The target is a lysozyme from Desulfovibrionaceae, possibly one domain of a longer protein. Its site is a patch of helices and connecting loops with both nonpolar and positively charged side chains, faced by two helices of an 86-residue minibinder. All structures and outcomes here are computed, and none is measured at the bench.

Target: MYNNPLFLKQIKRHEGCKKNKDGLHVAYRCTAKKLTIGYGHNLDANPIPGLILKEKDTINEEQAERLLKADILACIQDLNSHLSWWITLNEARKAVLINMCFNLGITKLLTFKKTLHFIRIGNYKQAAKNMMCSLWSKQVGDGIGGYFDRAEELAKQMQSGKWQEV

Starting binder: MSKKEEKLERLRKMFEGLVEQMPEINEYFQEASEELEENIEKAKKKGLPAAKDLEKLLKEKEKQHYAMVEAMEKLAERYLKEIAKE

A model of the two together, with the target as the first chain:
């Protein structure tokens, strides 16, 4: 999954990034006051070994992509540990769960009991319905991209089992 | 590729083969359940005794589907445990 170009394109678009005029990723405080760099990497929770960054410090694209892939792997490990059945989903639906875990963290994702129940039993229509209610009410203002667009896109992808056009 | 990596790849391919049909099975069950629910509602509106028979059928199909979901979850747990050993 973390090498899937459709997923990487989707999650980079959803997380967005902040770059300076030289094309370097710049550290900034997101709306939740967390020090952020690259594609949604939280420096407060996950410091980079051997590198201390402050607001306005920079990294290049290669460093940003390495952080993104490491964060995706951490989400996959969390899903494997808490939602073992998720590996029976097709790739497009697996990507929805990873994207939600990346955005919310595993602890908050696990509170979406109705959504997860419906996904587990294969009722993707009801899962998508519950995603819109839960994600919208809890995630207003969460990123560079529009929050409604992300939740709606992921709900459509969950319901259809097909990658959404980007 | 090491012998460990070849064994893991074979296990991954076997598991993927077993779950390949799951999206279609789940979609079929969802569609069949929705049709059955519509027929139950129509039968109730007409006062037909068949409504109770159709409700029984829906309940039985749901039970069978949940049993399949539970079995697939157990296979997923075993698969994840096995790949973690290697």
């Amino acid at each position: 999954m973390y090498n899937n170009p459709l997923f990487l394109k989707q999650i980079k678009r959803h997380e967005g990034c902040k770059k300076n005029k030289d094309g370097l990723h710049v550290a900034y405080r997101c709306t939740a006051k967390k020090l952020t760099i690259g594609y949604g990497h939280n420096l407060d929770a996950n410091p980079i070994p051997g590198l201390i960054l402050k607001e306005k410090d920079t990294i290049n694209e290669e460093q940003a992509e390495r952080l993104l892939k490491a964060d995706i792997l951490a989400c996959i490990q969390d899903l494997n540990s808490h939602l073992s059945w998720w590996i029976t989903l097709n790739e497009a639906r697996k990507a929805v769960l990873i994207n939600m875990c990346f955005n919310l963290g595993i602890t908050k994702l696990l509170t979406f009991k109705k959504t997860l129940h419906f996904i587990r039993i294969g009722n993707y229509k009801q899962a998508a319905k519950n995603m819109m209610c839960s994600l919208w009410s809890k995630q207003v203002g969460d990123g560079i991209g529009g929050y409604f667009d992300r939740a709606e896109e992921l709900a459509k992808q969950m319901q259809s089992g097909k990658w959404q056009e980007v | 590729m090491s012998k460990k990596e070849e064994k893991l790849e074979r296990l991954r391919k076997m598991f993927e083969g077993l779950v390949e049909q799951m999206p279609e099975i789940n979609e079929y069950f969802q569609e069949a359940s929705e049709e059955l629910e519509e027929n139950i509602e129509k039968a109730k509106k007409k006062g037909l005794p068949a409504a109770k028979d159709l409700e029984k059928l829906l309940k039985e199909k749901e039970k069978q589907h949940y049993a399949m979901v539970e079995a697939m979850e157990k296979l997923a747990e075993r698969y994840l445990k096995e790949i973690a050993k290697e």

Each variant alters the template, the best binder so far, and is compared with it. The binder's first helix initially faces the target's I87, T88, N90 and G122 to K125, while its second lies across target N80, S84, W85, I87, R120 and I121.

What does V69->I + E73->K + A76->V + L80->F do in the second helix?

Prediction: The modelled interface deteriorates sharply, leaving no reliable pose. Binder E73 loses its salt bridge partner role: a positive lysine cannot pair with target R120. The other replacements enlarge side chains resting on target R120, I121 and I87. Repulsion and crowding are both plausible.

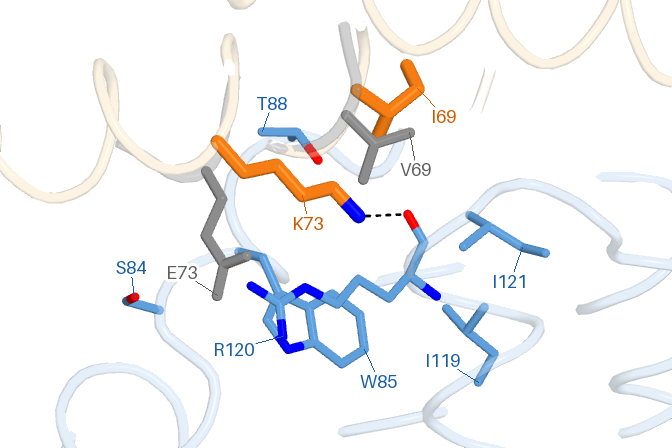
Binder E73->K and V69->I near target W85, R120 and I121, with old side chains gray, new ones orange and target residues blue. Each close-up shows one of several predicted models, with close polar atoms joined by dashes; only those that persist from model to model count as bonds in the text.

What about E6->K, early in the first helix?

Prediction: The replacement is predicted to be neutral, and the template stays. Neither side chain keeps contact with the target, which probably explains why this charge reversal is tolerated.

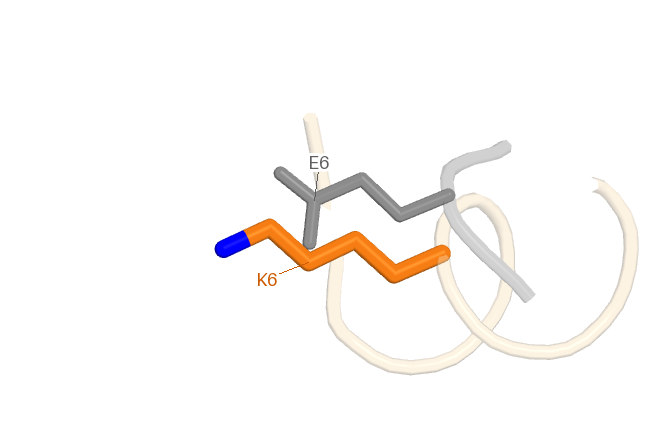
Binder E6->K, with no target residue near enough to draw.

How does F15->G + Q30->W + Y66->M + E77->K fare?

Prediction: This is a better predicted binder and becomes the template. Binder Q30 touches target N123 and hydrogen-bonds to the Y124 backbone; tryptophan instead covers I121, G122 and N123 and bonds to the I121 backbone. Binder G15 gives up contact with target I87, M66 stays on target I121, and position 77 still grazes target S84. The broad indole ring may help, but its contribution is not isolated.

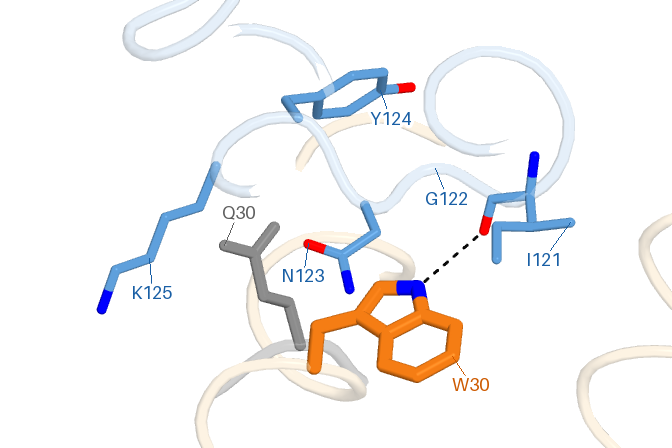
Binder Q30->W beside target I121, G122 and N123.

What follows from M22->Y in the first helix?

Prediction: The modelled interface improves, and the replacement is carried forward. Methionine only brushes target T88, whereas tyrosine packs against it. The rigid ring probably offers the threonine more surface.

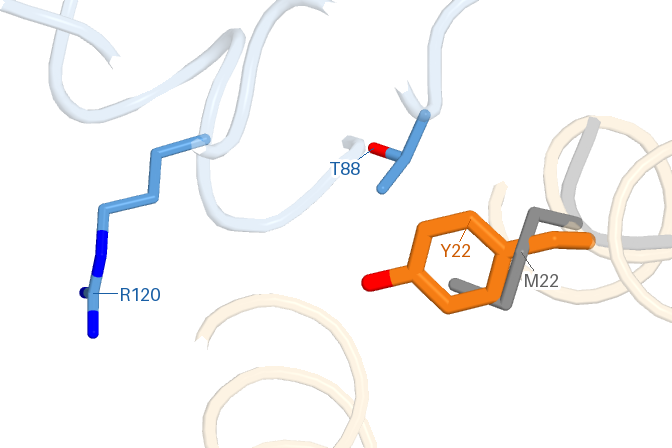
Binder M22->Y near target T88 and R120.

What is the effect of V19->L + N26->W + W30->S + M72->S?

Prediction: The set is predicted to be strongly deleterious. Binder W26 trades asparagine's hydrogen bond to target Y124 for bonds to T88, and S30 bonds to the target G122 backbone but no longer covers I121. Binder L19 reaches target I87, while S72 still skims T88. Elsewhere, binder E34 loses its salt bridge to target K125 and V69 leaves target I121. The new contacts apparently cannot compensate.

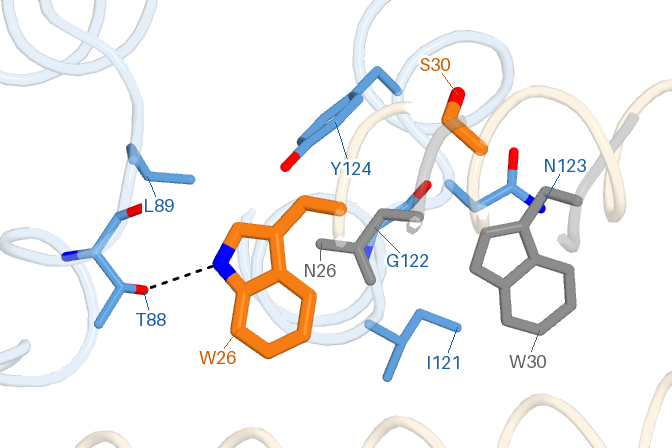
Binder N26->W and W30->S near target T88, G122 and Y124.

How does Y22->K + E34->V + E70->L + A76->S compare?

Prediction: It is a far poorer predicted binder, with no dependable pose. The binder loses the ring on target T88 and the acid paired with target K125, and gains a hydroxyl beside nonpolar target I87. Any of these could matter; binder E70 has little contact to lose.

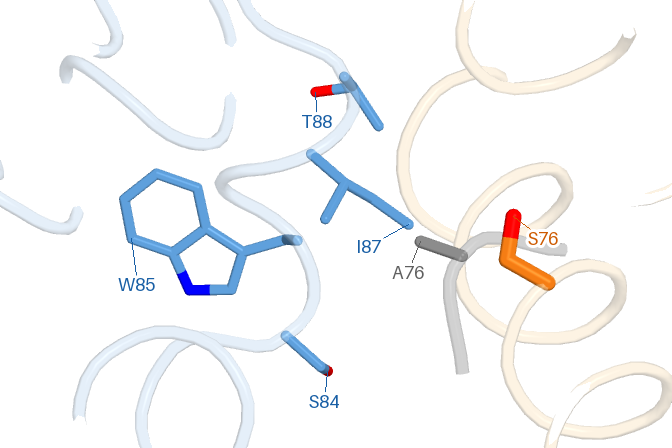
Binder A76->S near target I87 and T88.

What happens with E73->W alone?

Prediction: The modelled interface deteriorates severely, and no trustworthy pose remains. Glutamate lies against target W85 and forms a salt bridge with R120. Tryptophan is uncharged and much larger, so this position seems to need the charge, the slimmer shape or both.

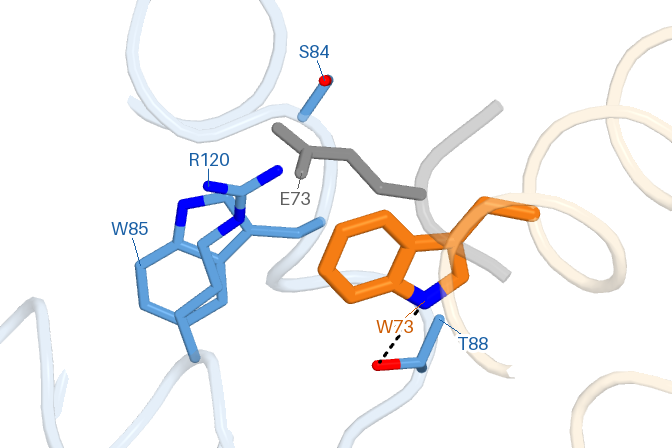
Binder E73->W near target W85 and R120.

And L80->Q, toward the end of the second helix?

Prediction: The variant is a poorer predicted binder. Leucine touches target N80, S84 and I87; glutamine keeps only I87. Binder K77 gains a hydrogen bond to target S84, but binder Y79 leaves target I87. A polar amide probably covers this patch less well.

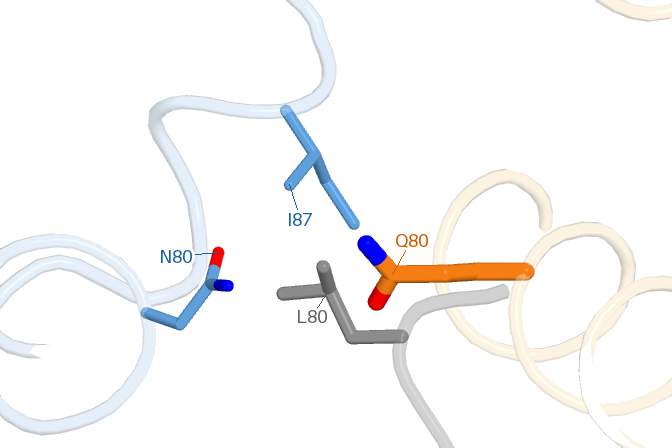
Binder L80->Q near target N80 and I87, with the old binder laid onto the new pose.

What comes of E70->D + E73->K + A76->G + K77->Q?

Prediction: The predicted effect is strongly deleterious, and the pose becomes uncertain. Binder positions 70 and 77 are peripheral. Likelier causes are the lysine facing target R120 and the glycine, which removes a methyl group from beside target I87 and tends to loosen helices.

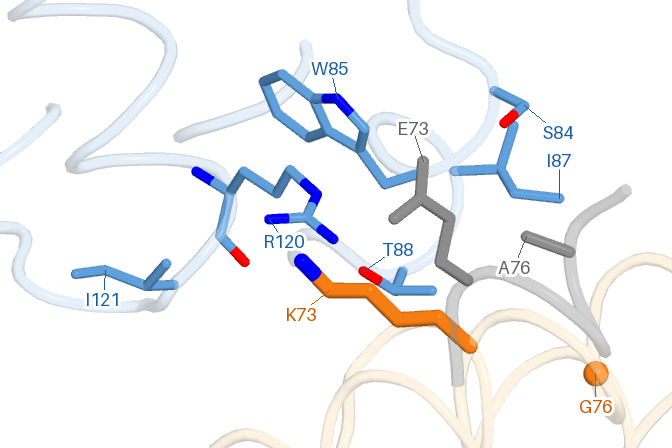
Binder E73->K and A76->G near target I87 and R120, laid onto the template's pose.

How does the binder respond to P23->K + M72->L + A76->D + L80->F?

Prediction: The modelled interface deteriorates greatly, with no credible pose. Binder P23 and M72 touch the target only lightly, but A76 and L80 both rest on target I87. Putting a charge and a larger ring against that nonpolar side chain may be responsible.

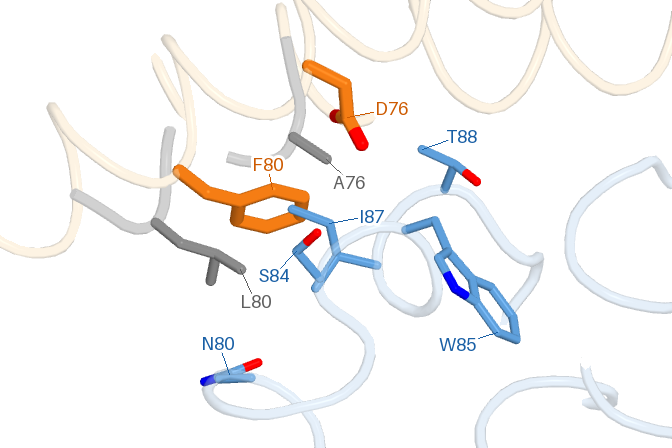
Binder L80->F and A76->D near target S84 and I87, laid onto the template's pose.

What does N26->I + E27->Q + E70->D + A76->G bring?

Prediction: A much poorer predicted binder results. Binder I26 keeps target G122 but loses the hydrogen bond to Y124. Binder Q27 exchanges a salt bridge with target R93 for a bond to the Y124 backbone. Binder G76 hardly reaches target I87, and Y22 leaves target T88. A new salt bridge from binder D70 to target R120 does not rescue the set.

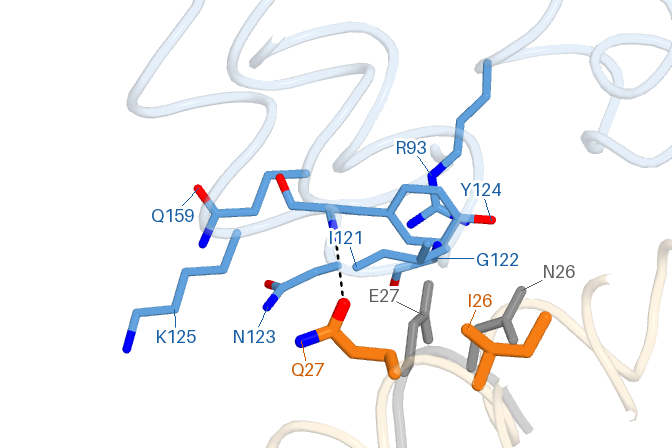
Binder E27->Q and N26->I near target R93, G122 and Y124.

What does V69->L do by itself?

Prediction: It is predicted to be highly deleterious, leaving the pose unresolved. Valine sits against target R120 and I121. Leucine is also nonpolar but longer and differently branched, which suggests a tight limit on shape.

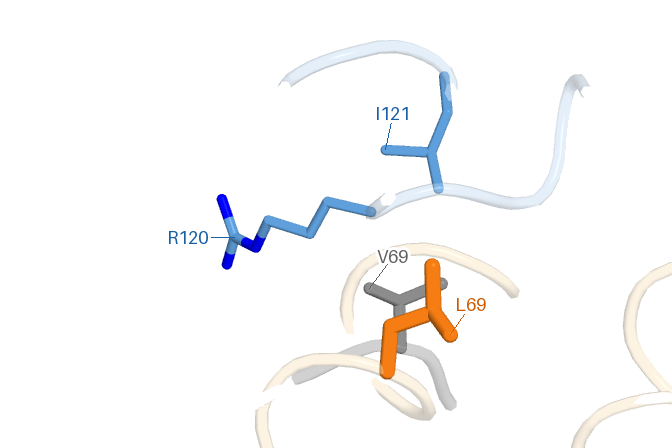
Binder V69->L beside target R120 and I121.

What about A76->N?

Prediction: The modelled interface deteriorates markedly, and the pose shifts. Asparagine contacts target T88 where alanine contacts I87. New hydrogen bonds to the target backbone appear, but binder Y22 leaves target T88 and N26 loses its bond to target Y124. The larger, polar side chain probably prevents the original close approach.

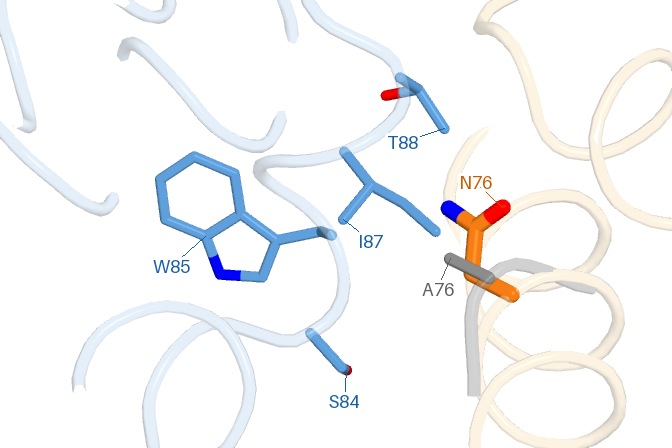
Binder A76->N near target I87 and T88.

How does E34->D + V69->R + E73->K + L80->M perform?

Prediction: This is a far poorer predicted binder, without a settled pose. Two positive side chains now occupy binder positions facing target R120, and may repel it. The shorter acid opposite target K125 and the methionine opposite target I87 cannot be judged separately.

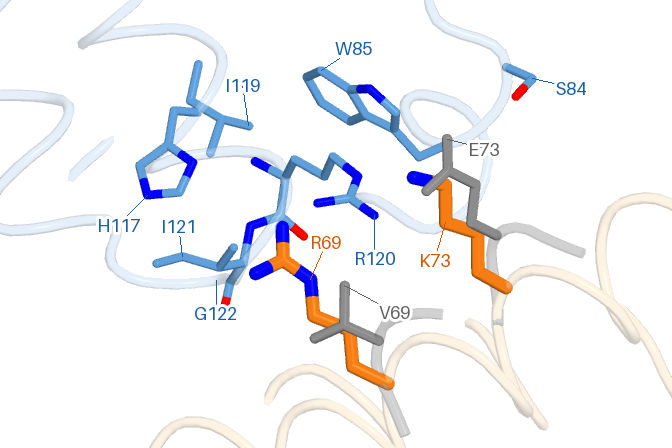
Binder V69->R and E73->K near target R120 and I121, laid onto the template's pose.

What results from E27->Q + W30->F + M66->L + K77->M?

Prediction: The combination is predicted to be very deleterious, and no clear pose emerges. Glutamine lacks the charge that pairs with target R93, and phenylalanine lacks the ring NH that bonds to the target I121 backbone. Binder position 66 also meets target I121, so the cause stays open.

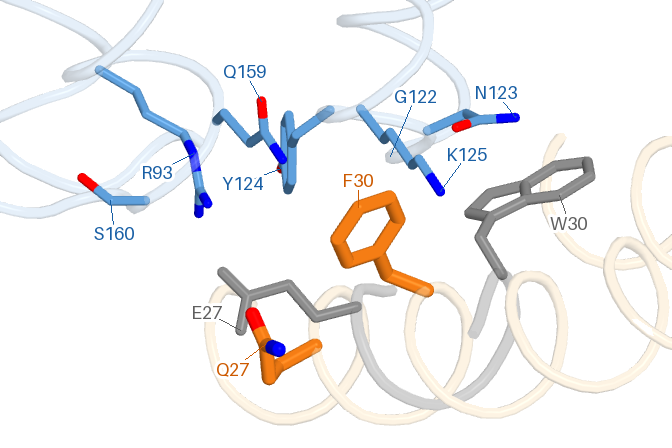
Binder W30->F and E27->Q near target R93, N123 and Y124.

What does N26->W do alone?

Prediction: The modelled interface deteriorates badly. Tryptophan lies on target I121 and G122, giving up asparagine's packing and hydrogen bond with Y124, while binder Y22 loses target T88. As with isoleucine, a compact polar side chain seems hard to replace here.

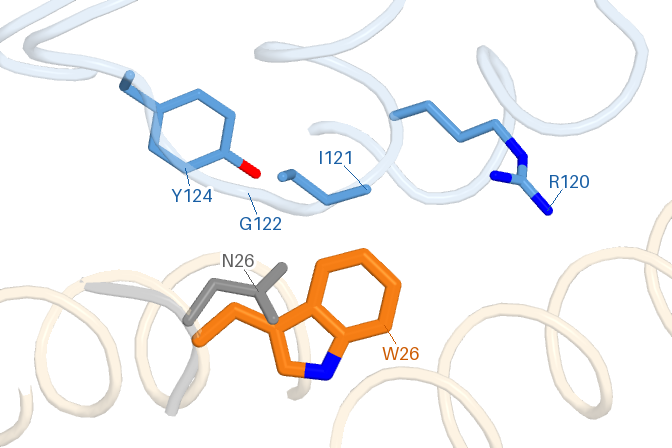
Binder N26->W near target I121, G122 and Y124.

What is the outcome of E27->K + E73->K + Y79->V + L80->K?

Prediction: The variant is a much poorer predicted binder, and its pose cannot be trusted. Lysines replace the acids paired with target R93 and R120, while both binder residues 79 and 80, which cover target I87, become smaller or charged. Repulsion and lost packing probably combine.

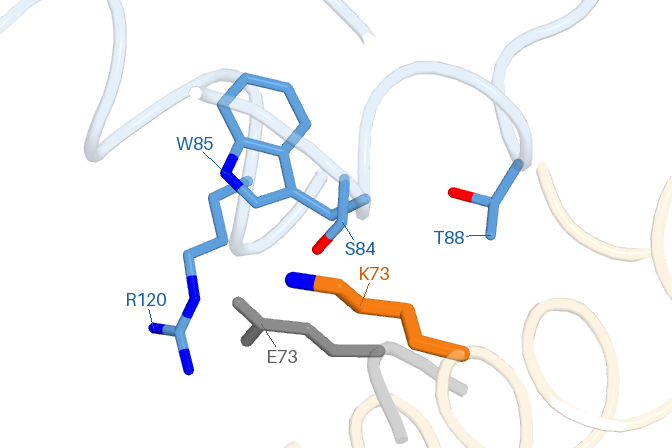
Binder E73->K near target W85 and R120, laid onto the template's pose.

The best design carries F15->G + M22->Y + Q30->W + Y66->M + E77->K. It is a better predicted binder than the start, with a confidently modelled interface.

Final binder: MSKKEEKLERLRKMGEGLVEQYPEINEYFWEASEELEENIEKAKKKGLPAAKDLEKLLKEKEKQHMAMVEAMEKLAKRYLKEIAKE

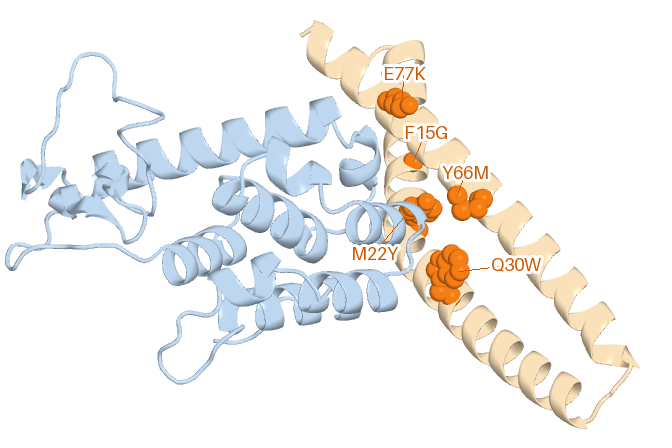
The final complex, with the target pale blue, the binder pale orange and side chains that differ from the start as orange spheres.

For this target, the predictions favor a tyrosine at binder position 22 against target T88, a small amide at 26 bonding to target Y124, and a glutamate at 73 paired with target R120. They also favor close nonpolar fits: binder V69 on target R120 and I121, and A76 and L80 on target I87. Single replacements support each of these.

Less directly, they favor binder W30 over the target's I121 to N123 stretch, and acids at binder 27 and 34 opposite target R93 and K125. Binder H65 and M66 at target I121, and Y79 at target I87, complete the interface. The changes to avoid are extra bulk at binder 26, 69, 73 or 76, polar side chains at 76 or 80, and probably positive charges facing the target's arginines.